The target was an arylesterase from Gammaproteobacteria, with the sequence: MTQKEGWVNLLAIKIKQAALPYRIVNTSISGETTHGALARFSAIISAHQPTIIIIALGGNDGLRGMPLKAMKQNLASMIKSAQSANADVLLAGMQLPPNYGRTFTQKFSNSYQQLADEYNVALLPFLLKGMDQDLTLFQPDGIHPLNSAQPIILDNVWRHLLPLLTAPQ

The starting design was a 67-residue minibinder: MSEEEKELDLLLRNWLEAKKRGFNRYLIIFSSDSDGDDGGEEEIPVPRPKSLEEARKQAKEYLRNRR

The two are predicted to dock like this:
Amino acid sequence: MTQKEGWVNLLAIKIKQAALPYRIVNTSISGETTHGALARFSAIISAHQPTIIIIALGGNDGLRGMPLKAMKQNLASMIKSAQSANADVLLAGMQLPPNYGRTFTQKFSNSYQQLADEYNVALLPFLLKGMDQDLTLFQPDGIHPLNSAQPIILDNVWRHLLPLLTAPQ
Amino acid sequence: MSEEEKELDLLLRNWLEAKKRGFNRYLIIFSSDSDGDDGGEEEIPVPRPKSLEEARKQAKEYLRNRR
């Protein structure tokens, strides 16, 4: 059983230390696609009425080679639903391993900037920035980060999340 | 007031306001790469100081460690 050392649990420490009025609900499911997340999105939004939603999804869509149009439509639906509920969105950009082909990987990654531009939401351009070239930070599959990488991921998220956490509203 | 004293005062005022409201804002995370939780919906505890004295101690420690 893994310890709860993921970056979401580390985020709780940052929010505590900064005295911000936020409670954190982690709705993450390992291996989830954008289709799966969209199917349960409205119920979660209704139950918690969030002020901010972080969407760090699409990696599994890309790893499975699913159509990018479908992934983008699912993400767009989630973004629009969040905005209709008056929540701010932080969209976390993803990249695929280079062996998935240059054209597909470039279109995959570009999808996040395109969505952020279209819907005017905050964008973390690449969730794994600063660690993607260091295989010692990944599990043997070269895809899933180790616990030692979680503070790096947290710092990436915090840098883009903090303006939303401190905005007037 | 010094800049450090102003920052401490802001942190304490923020904590007091958040406590008055009951820490009532929600941040929700949808991620497929988070460790350890397969339940699909879990509130992550954010332990809070229970008194002004604890809040001041925590704020001073935070400001000291940030350097």

All structures and effects on binding were computed, not measured.

The first design combined Leu27Glu, Ser32Asn and Ser34His, and its predicted affinity was far lower than that of the starting design. Leu27, in the binder's strand, had rested against target Ile52, Ile54 and Leu161, while loop residues Ser32 and Ser34 had hydrogen-bonded to target Asn60 and Asn26, respectively. The new complex could not be modelled reliably. Burying a carboxylate among aliphatic side chains was a plausible cause, although the substitutions were not separated.

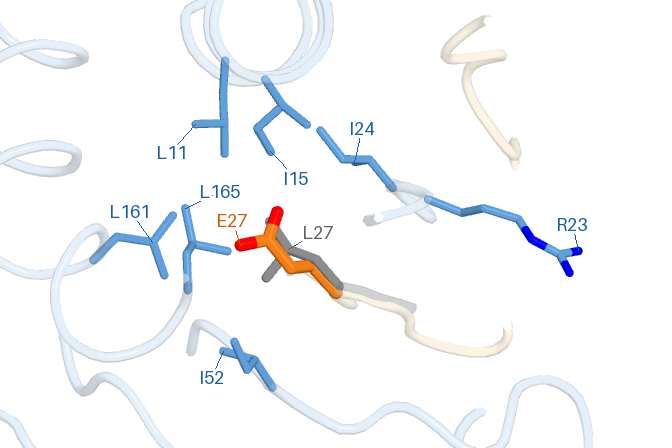
Leu27Glu near target Ile24, Ile52 and Leu161, with the old side chain in gray, the new one in orange and target residues in blue. Dashes in these pictures mark polar contacts in a single prediction; some don't hold up in repeat predictions, and the text doesn't count them.

Phe23Tyr was predicted to be neutral, and the starting design remained the current lead. This binder loop residue kept its backbone hydrogen bond to target Arg23 but ceased to lie against target Pro21, suggesting that the ring's packing contributed little.

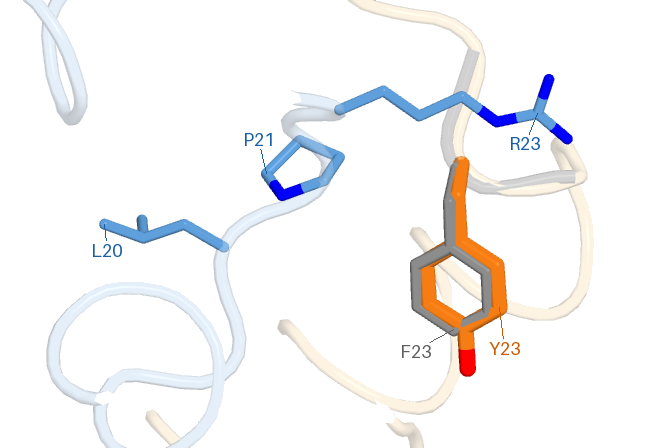
Phe23Tyr beside target Leu20, Pro21 and Arg23.

Together, Ile28Val, Ser34Arg and Pro47Leu left computed binding about level and were not retained. In the strand, valine kept target Pro50 but gave up isoleucine's contacts with target Thr27, Ile44 and His48. The new loop arginine hydrogen-bonded to the target backbone at Asn26 and Ser28, and binder position 47 only grazed target Lys16 with either side chain. Gains and losses may have cancelled.

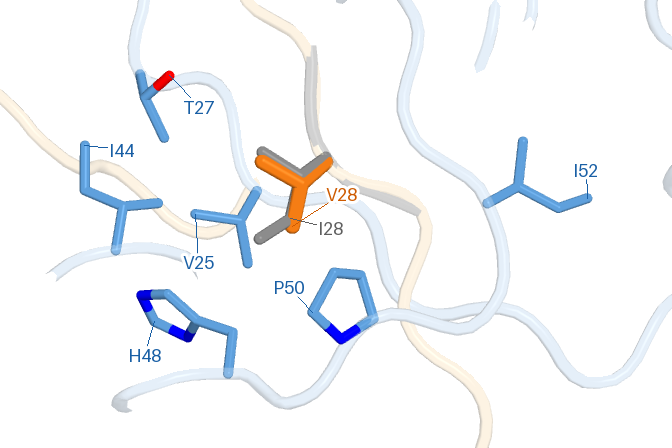
Ile28Val among target Thr27, Ile44, His48 and Pro50.

With Gly22Ala and Glu42Met, predicted affinity decreased sharply. Both lay in binder loops, where Gly22 had scarcely reached target Arg23 and Glu42 had formed a salt bridge with target Lys4 and paired with the backbone of target Asn26. No dependable binding mode emerged, so the cause was uncertain; the loop may have needed a backbone conformation that glycine adopts more easily than alanine.

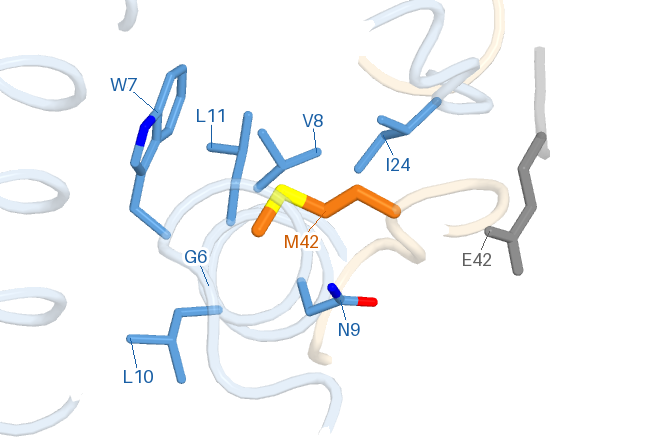
Glu42Met, laid onto the earlier design's pose, near target Trp7, Val8, Asn9 and Ile24.

The combination of Tyr26Phe, Glu41Asp and Glu43Asp was computed to be strongly unfavorable. In the current lead, strand residue Tyr26 hydrogen-bonded to target Arg23, loop residue Glu43 lay against that same arginine, and binder Glu41 hydrogen-bonded to target His48. Removing the hydroxyl and shortening both acids may have undone these interactions despite the conservative chemistry, but the binder's placement was too uncertain to confirm this.

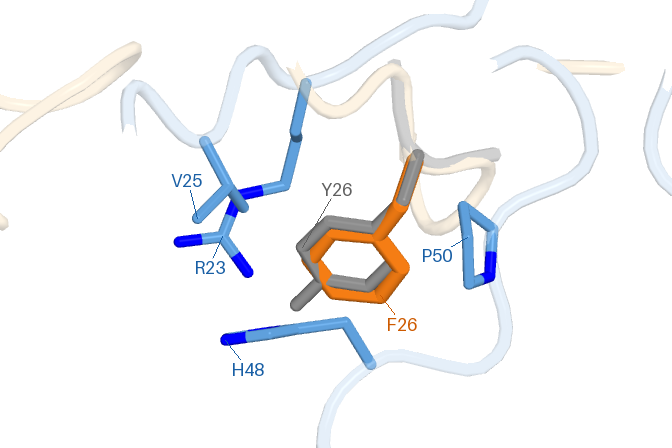
Tyr26Phe with target Arg23, Val25, His48 and Pro50.

Computed binding went down with the single substitution Ile28Gln. Glutamine preserved the strand's backbone pairing with target Ile52 and Ile54 and still touched target Thr27, His48 and Pro50, but not target Ile44. Its amide found no hydrogen-bond partner on the target, so the cost of shedding water in this largely nonpolar site probably went unrepaid.

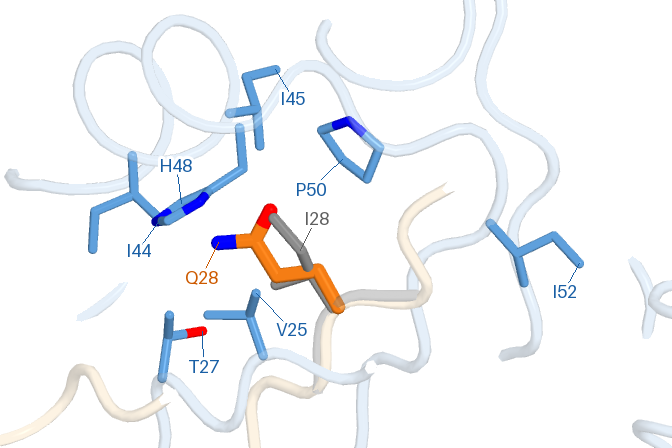
Ile28Gln among target Thr27, Ile44, His48 and Pro50.

Pairing Leu27His with Ile28Val was predicted to be highly deleterious. These neighbouring strand positions had paired with the target backbone on either side, and the altered binder could not be placed with confidence. As with the earlier glutamate, a polar group at binder position 27 probably suited target Ile52, Ile54 and Leu161 poorly.

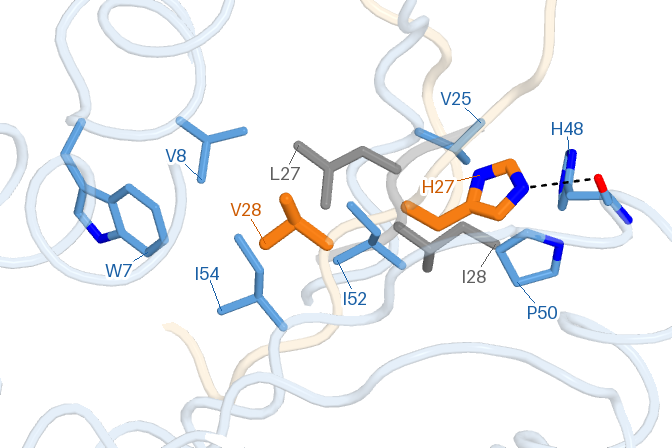
Leu27His and Ile28Val near target Val25, Pro50, Ile52 and Ile54.

When Ile28Val was made alone, predicted affinity increased, and this design became the current lead. Valine retained the backbone pairing and the contact with target Pro50 while withdrawing from target Thr27, Ile44 and His48. Elsewhere, some hydrogen bonds were lost, but binder Glu43 gained a salt bridge to target Arg23, and binder Val46 and Tyr62 reached target Ile15 and Trp158, respectively. A smaller, still β-branched side chain may have let the interface settle better. The result also implicated the accompanying substitutions in the earlier designs containing this valine.

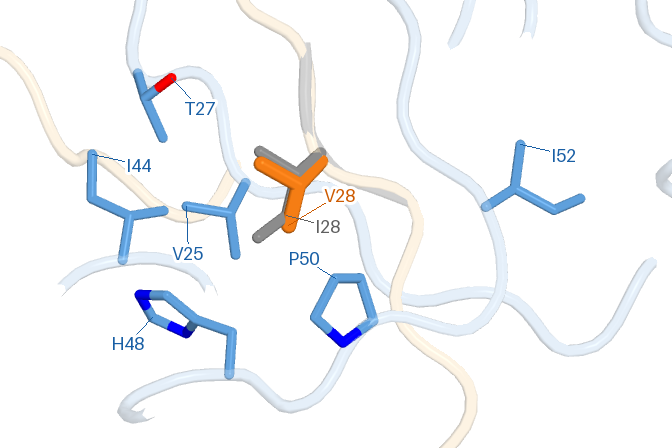
Ile28Val with target Val25, Thr27, Ile44, His48 and Pro50.

Adding Ser32Glu and Glu42Phe gave a far higher predicted affinity, and both were carried forward. Serine had hydrogen-bonded to target Asn60; glutamate kept that bond, extended along target Leu57 and Met94, and hydrogen-bonded to the target backbone at Gly58, Gly59 and Asn60. Consecutive backbone amides can cradle a carboxylate, which may have outweighed repulsion from nearby target Asp61. Binder Phe42 kept the backbone pairing with target Asn26 but lost the salt bridge to target Lys4. The contacts pointed to binder Glu32, although neither substitution was tested alone.

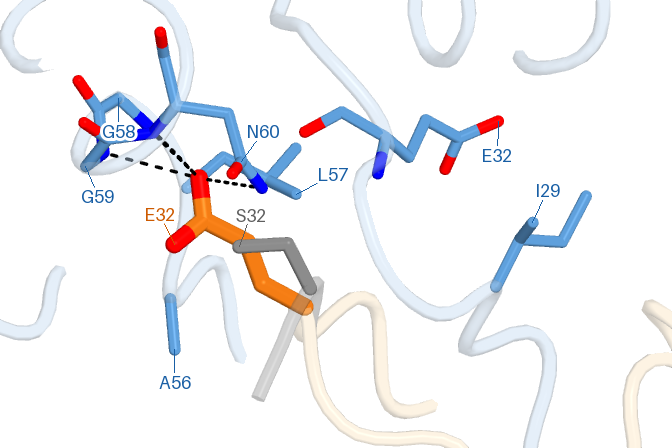
Ser32Glu beside target Leu57, Gly58, Gly59 and Asn60.

The next design carried Trp15Leu and Asp35Leu, and computed binding went down steeply. Trp15, in the binder's first helix, had only brushed target Ala19 and Pro21, whereas loop residue Asp35 had touched target Gly6 and hydrogen-bonded to target Asn9. Leucine could not supply that bond, and the tryptophan may have supported the binder's own fold, but there was no trustworthy complex in which to check either idea.

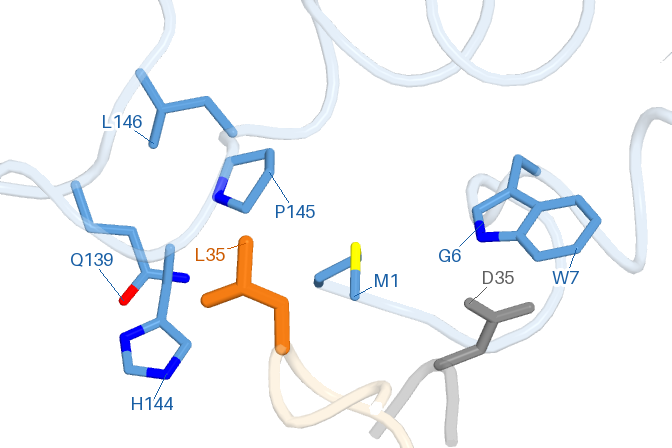
Asp35Leu, superimposed on the earlier design's pose, near target Met1, Gly6 and Trp7.

Predicted affinity was much lower with Asp37Lys, Phe42Asn and Glu43Lys. Neither lysine in this binder loop held a stable target contact, whereas Glu43 had lain against target Val25 and formed a salt bridge with target Arg23. Binder position 42 also lost its backbone pairing with target Asn26. Charge reversal beside the arginine may have helped lift the loop away.

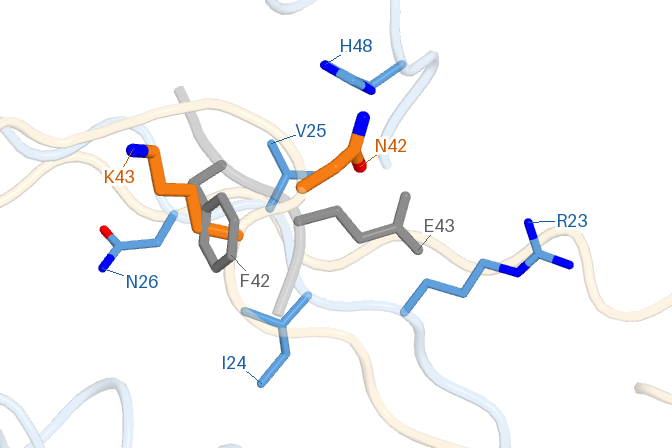
Phe42Asn and Glu43Lys with target Arg23, Val25 and Asn26.

Asn14Thr, Asp37Glu and Glu41Val were jointly predicted to be beneficial and entered the current lead. At binder position 41, a hydrogen bond to target His48 gave way to packing against target Thr27 and Ile44, a patch vacated by Ile28Val. In the first helix, threonine stayed against target Pro21 but lost asparagine's hydrogen bond to the backbone of target Leu165, while binder position 37 remained peripheral. Nonpolar cover from Val41 was a reasonable explanation, though it was not isolated.

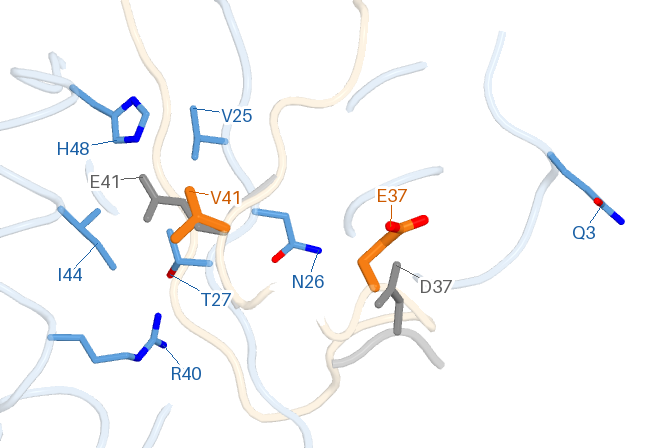
Glu41Val and Asp37Glu near target Thr27, Arg40, Ile44 and His48.

A design with Ile29Thr, Phe30Glu and Glu37Gln was computed to be very unfavorable. In the binder's strand, Phe30 had filled a site lined by target Phe41, Ile44, Ile53 and Leu57, of which glutamate still touched only the leucine. It gained a salt bridge to target Arg40 but approached the like charge of target Glu32. Binder Thr29 lost contact with target Trp7 while hydrogen-bonding to target Asn26, and binder Gln37 bonded to the backbone of target Met1. The new polar interactions apparently could not replace hydrophobic burial.

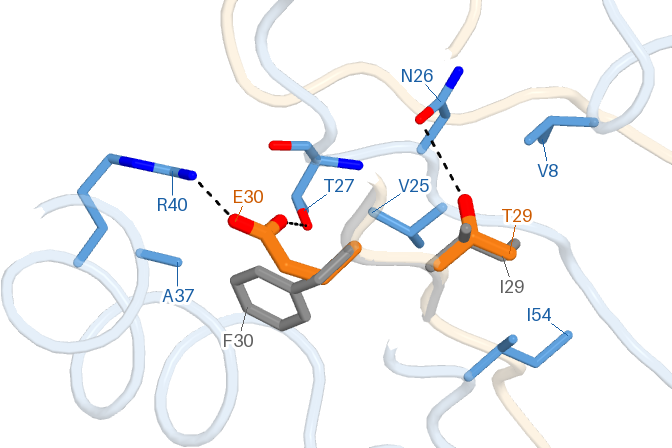
Phe30Glu and Ile29Thr with target Val8, Asn26, Thr27, Arg40 and Ile54.

Leu27Tyr, Ser34Thr and Glu43Arg produced a large decrease in predicted affinity. The modelled arrangement was unreliable, leaving only the former contacts as a guide. Tyrosine may have been too bulky for the leucine's aliphatic pocket, and arginine put a positive charge where glutamate had paired with target Arg23. Threonine could also have disturbed the loop's hydrogen bonds to target Ser30.

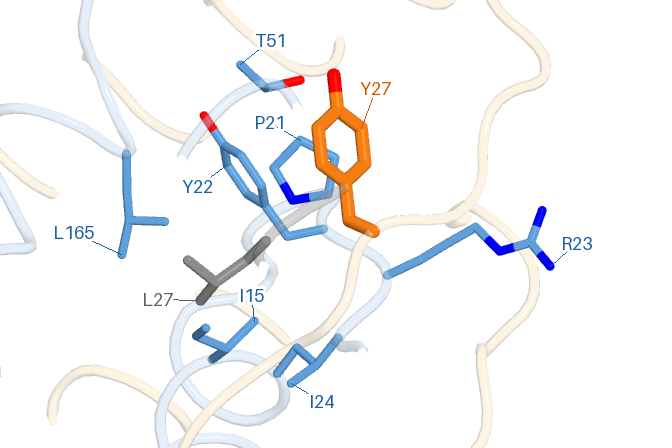
Leu27Tyr, placed on the earlier design's pose, near target Ile15, Tyr22, Ile24 and Leu165.

Predicted affinity was essentially unchanged by Ala18Gly and Ala59Ile, which were not kept. Glycine in the binder's first helix largely surrendered the contact with target Pro21, while isoleucine in the second helix reached target Ala19. These small changes either offset each other or mattered little.

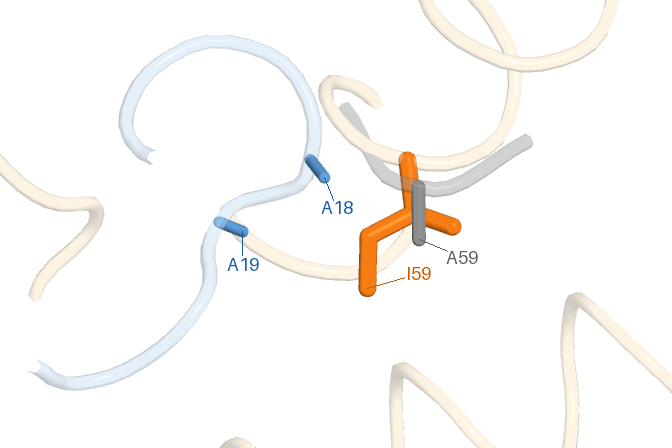
Ala59Ile beside target Ala18 and Ala19.

Introducing Trp15Arg, Ile29Trp and Gly40Ile was predicted to be severely deleterious. Binder Ile29 had fitted against target Trp7, Val8 and Ile54, where an indole may have been too large. Binder Trp15 and Gly40 had made only glancing contacts but could have shaped the fold. Without a credible model of the complex, these possibilities remained open.

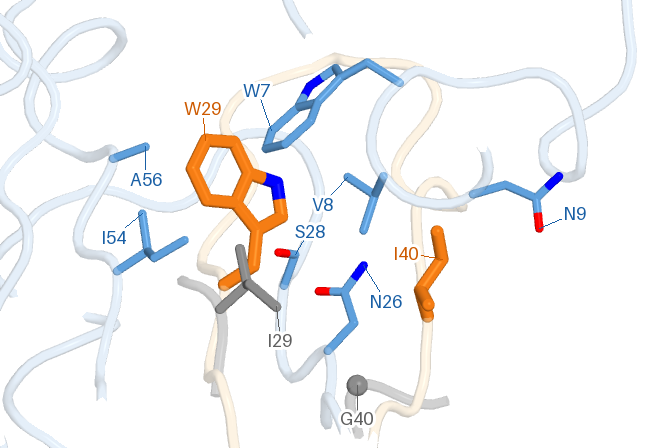
Ile29Trp and Gly40Ile near target Trp7, Val8, Asn26 and Ile54.

Leu10Lys made no appreciable difference to computed binding and was not adopted. Leucine in the binder's first helix had leaned on target Thr166, which lysine hardly reached, suggesting that this contact was dispensable.

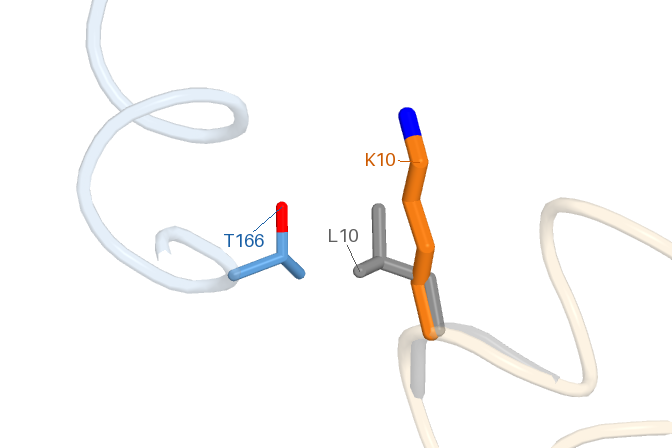
Leu10Lys beside target Thr166.

The pair Leu10Ile and Ile44Val was predicted to be neutral, leaving the current lead in place. Binder Ile10 maintained the contact with target Thr166. In the binder's loop, Val44 kept target Ala12 and the backbone pairing with target Ile24, and now packed against that isoleucine instead of target Val8 and Asn9. Either branched side chain seemed adequate there.

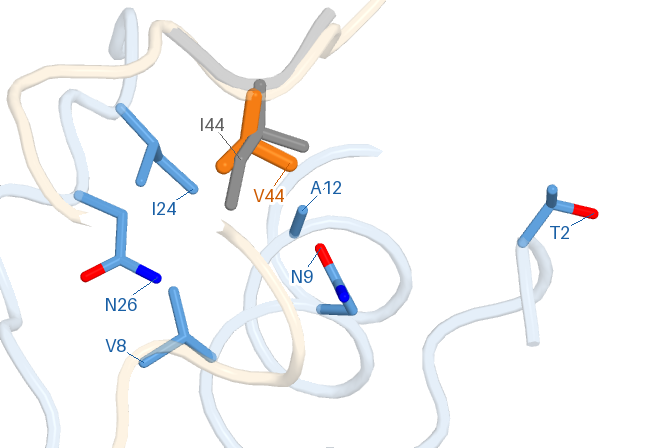
Ile44Val among target Val8, Asn9, Ala12 and Ile24.

With Leu11Ser and Ser31Asn, computed binding went down markedly. In the first helix, leucine's packing against target Leu20 was exchanged for a hydrogen bond to the backbone of target Ala18. Just beyond the strand, asparagine touched target Trp7 but lost serine's side-chain hydrogen bond to target Ser28. Either loss could have been responsible.

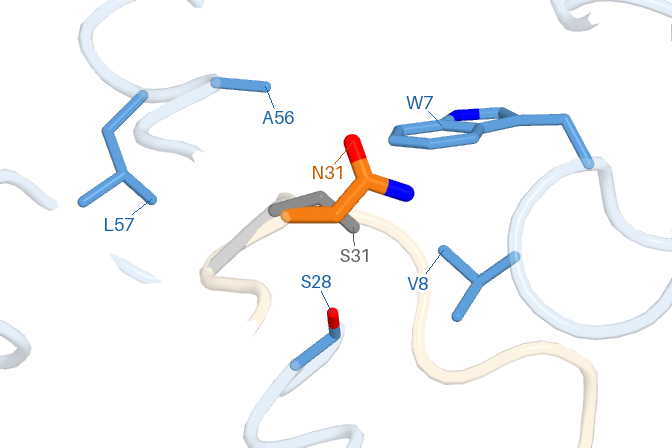
Ser31Asn near target Trp7, Ser28 and Ala56.

The best design overall carried Asn14Thr, Ile28Val, Ser32Glu, Asp37Glu, Glu41Val and Glu42Phe. Its interface was modelled with confidence, and its predicted affinity was far higher than that of the starting design. Its sequence was: MSEEEKELDLLLRTWLEAKKRGFNRYLVIFSEDSDGEDGGVFEIPVPRPKSLEEARKQAKEYLRNRR

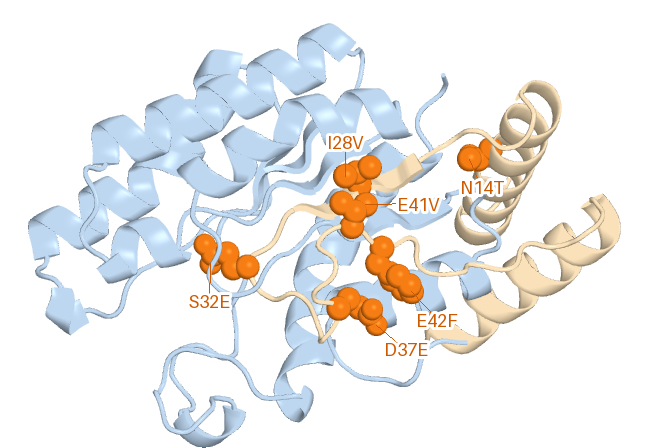
The final complex, with the target in pale blue, the binder in pale orange and side chains that differ from the start as orange spheres.

Taken together, the predictions favored a binder strand, at positions 26 to 30, that paired with the target backbone along Arg23 to Thr27 on one side and Thr51 to Ala56 on the other. Its preferred side chains were hydrophobic and closely sized: leucine at 27, valine rather than isoleucine or glutamine at 28, isoleucine at 29 and phenylalanine at 30, preceded by a tyrosine at 26 that could hydrogen-bond to target Arg23. In the following loop, they favored serine at 31, a glutamate at 32 reaching the target backbone at Gly58 to Asn60, aspartate at 35, a small nonpolar residue at 41, and glutamate at 43 opposite target Arg23. Binder positions 42 and 44 supplied further backbone pairing, with phenylalanine accepted at the former and isoleucine or valine at the latter, while positions 10, 18, 23 and 59 tolerated the changes tried.

The predictions disfavored designs that put polar or oversized side chains into the strand's hydrophobic sites, placed a positive charge at binder position 43, or replaced binder Trp15. Among these preferences, only that at position 28 rested on single substitutions; the others were inferred from combined changes and modelled contacts.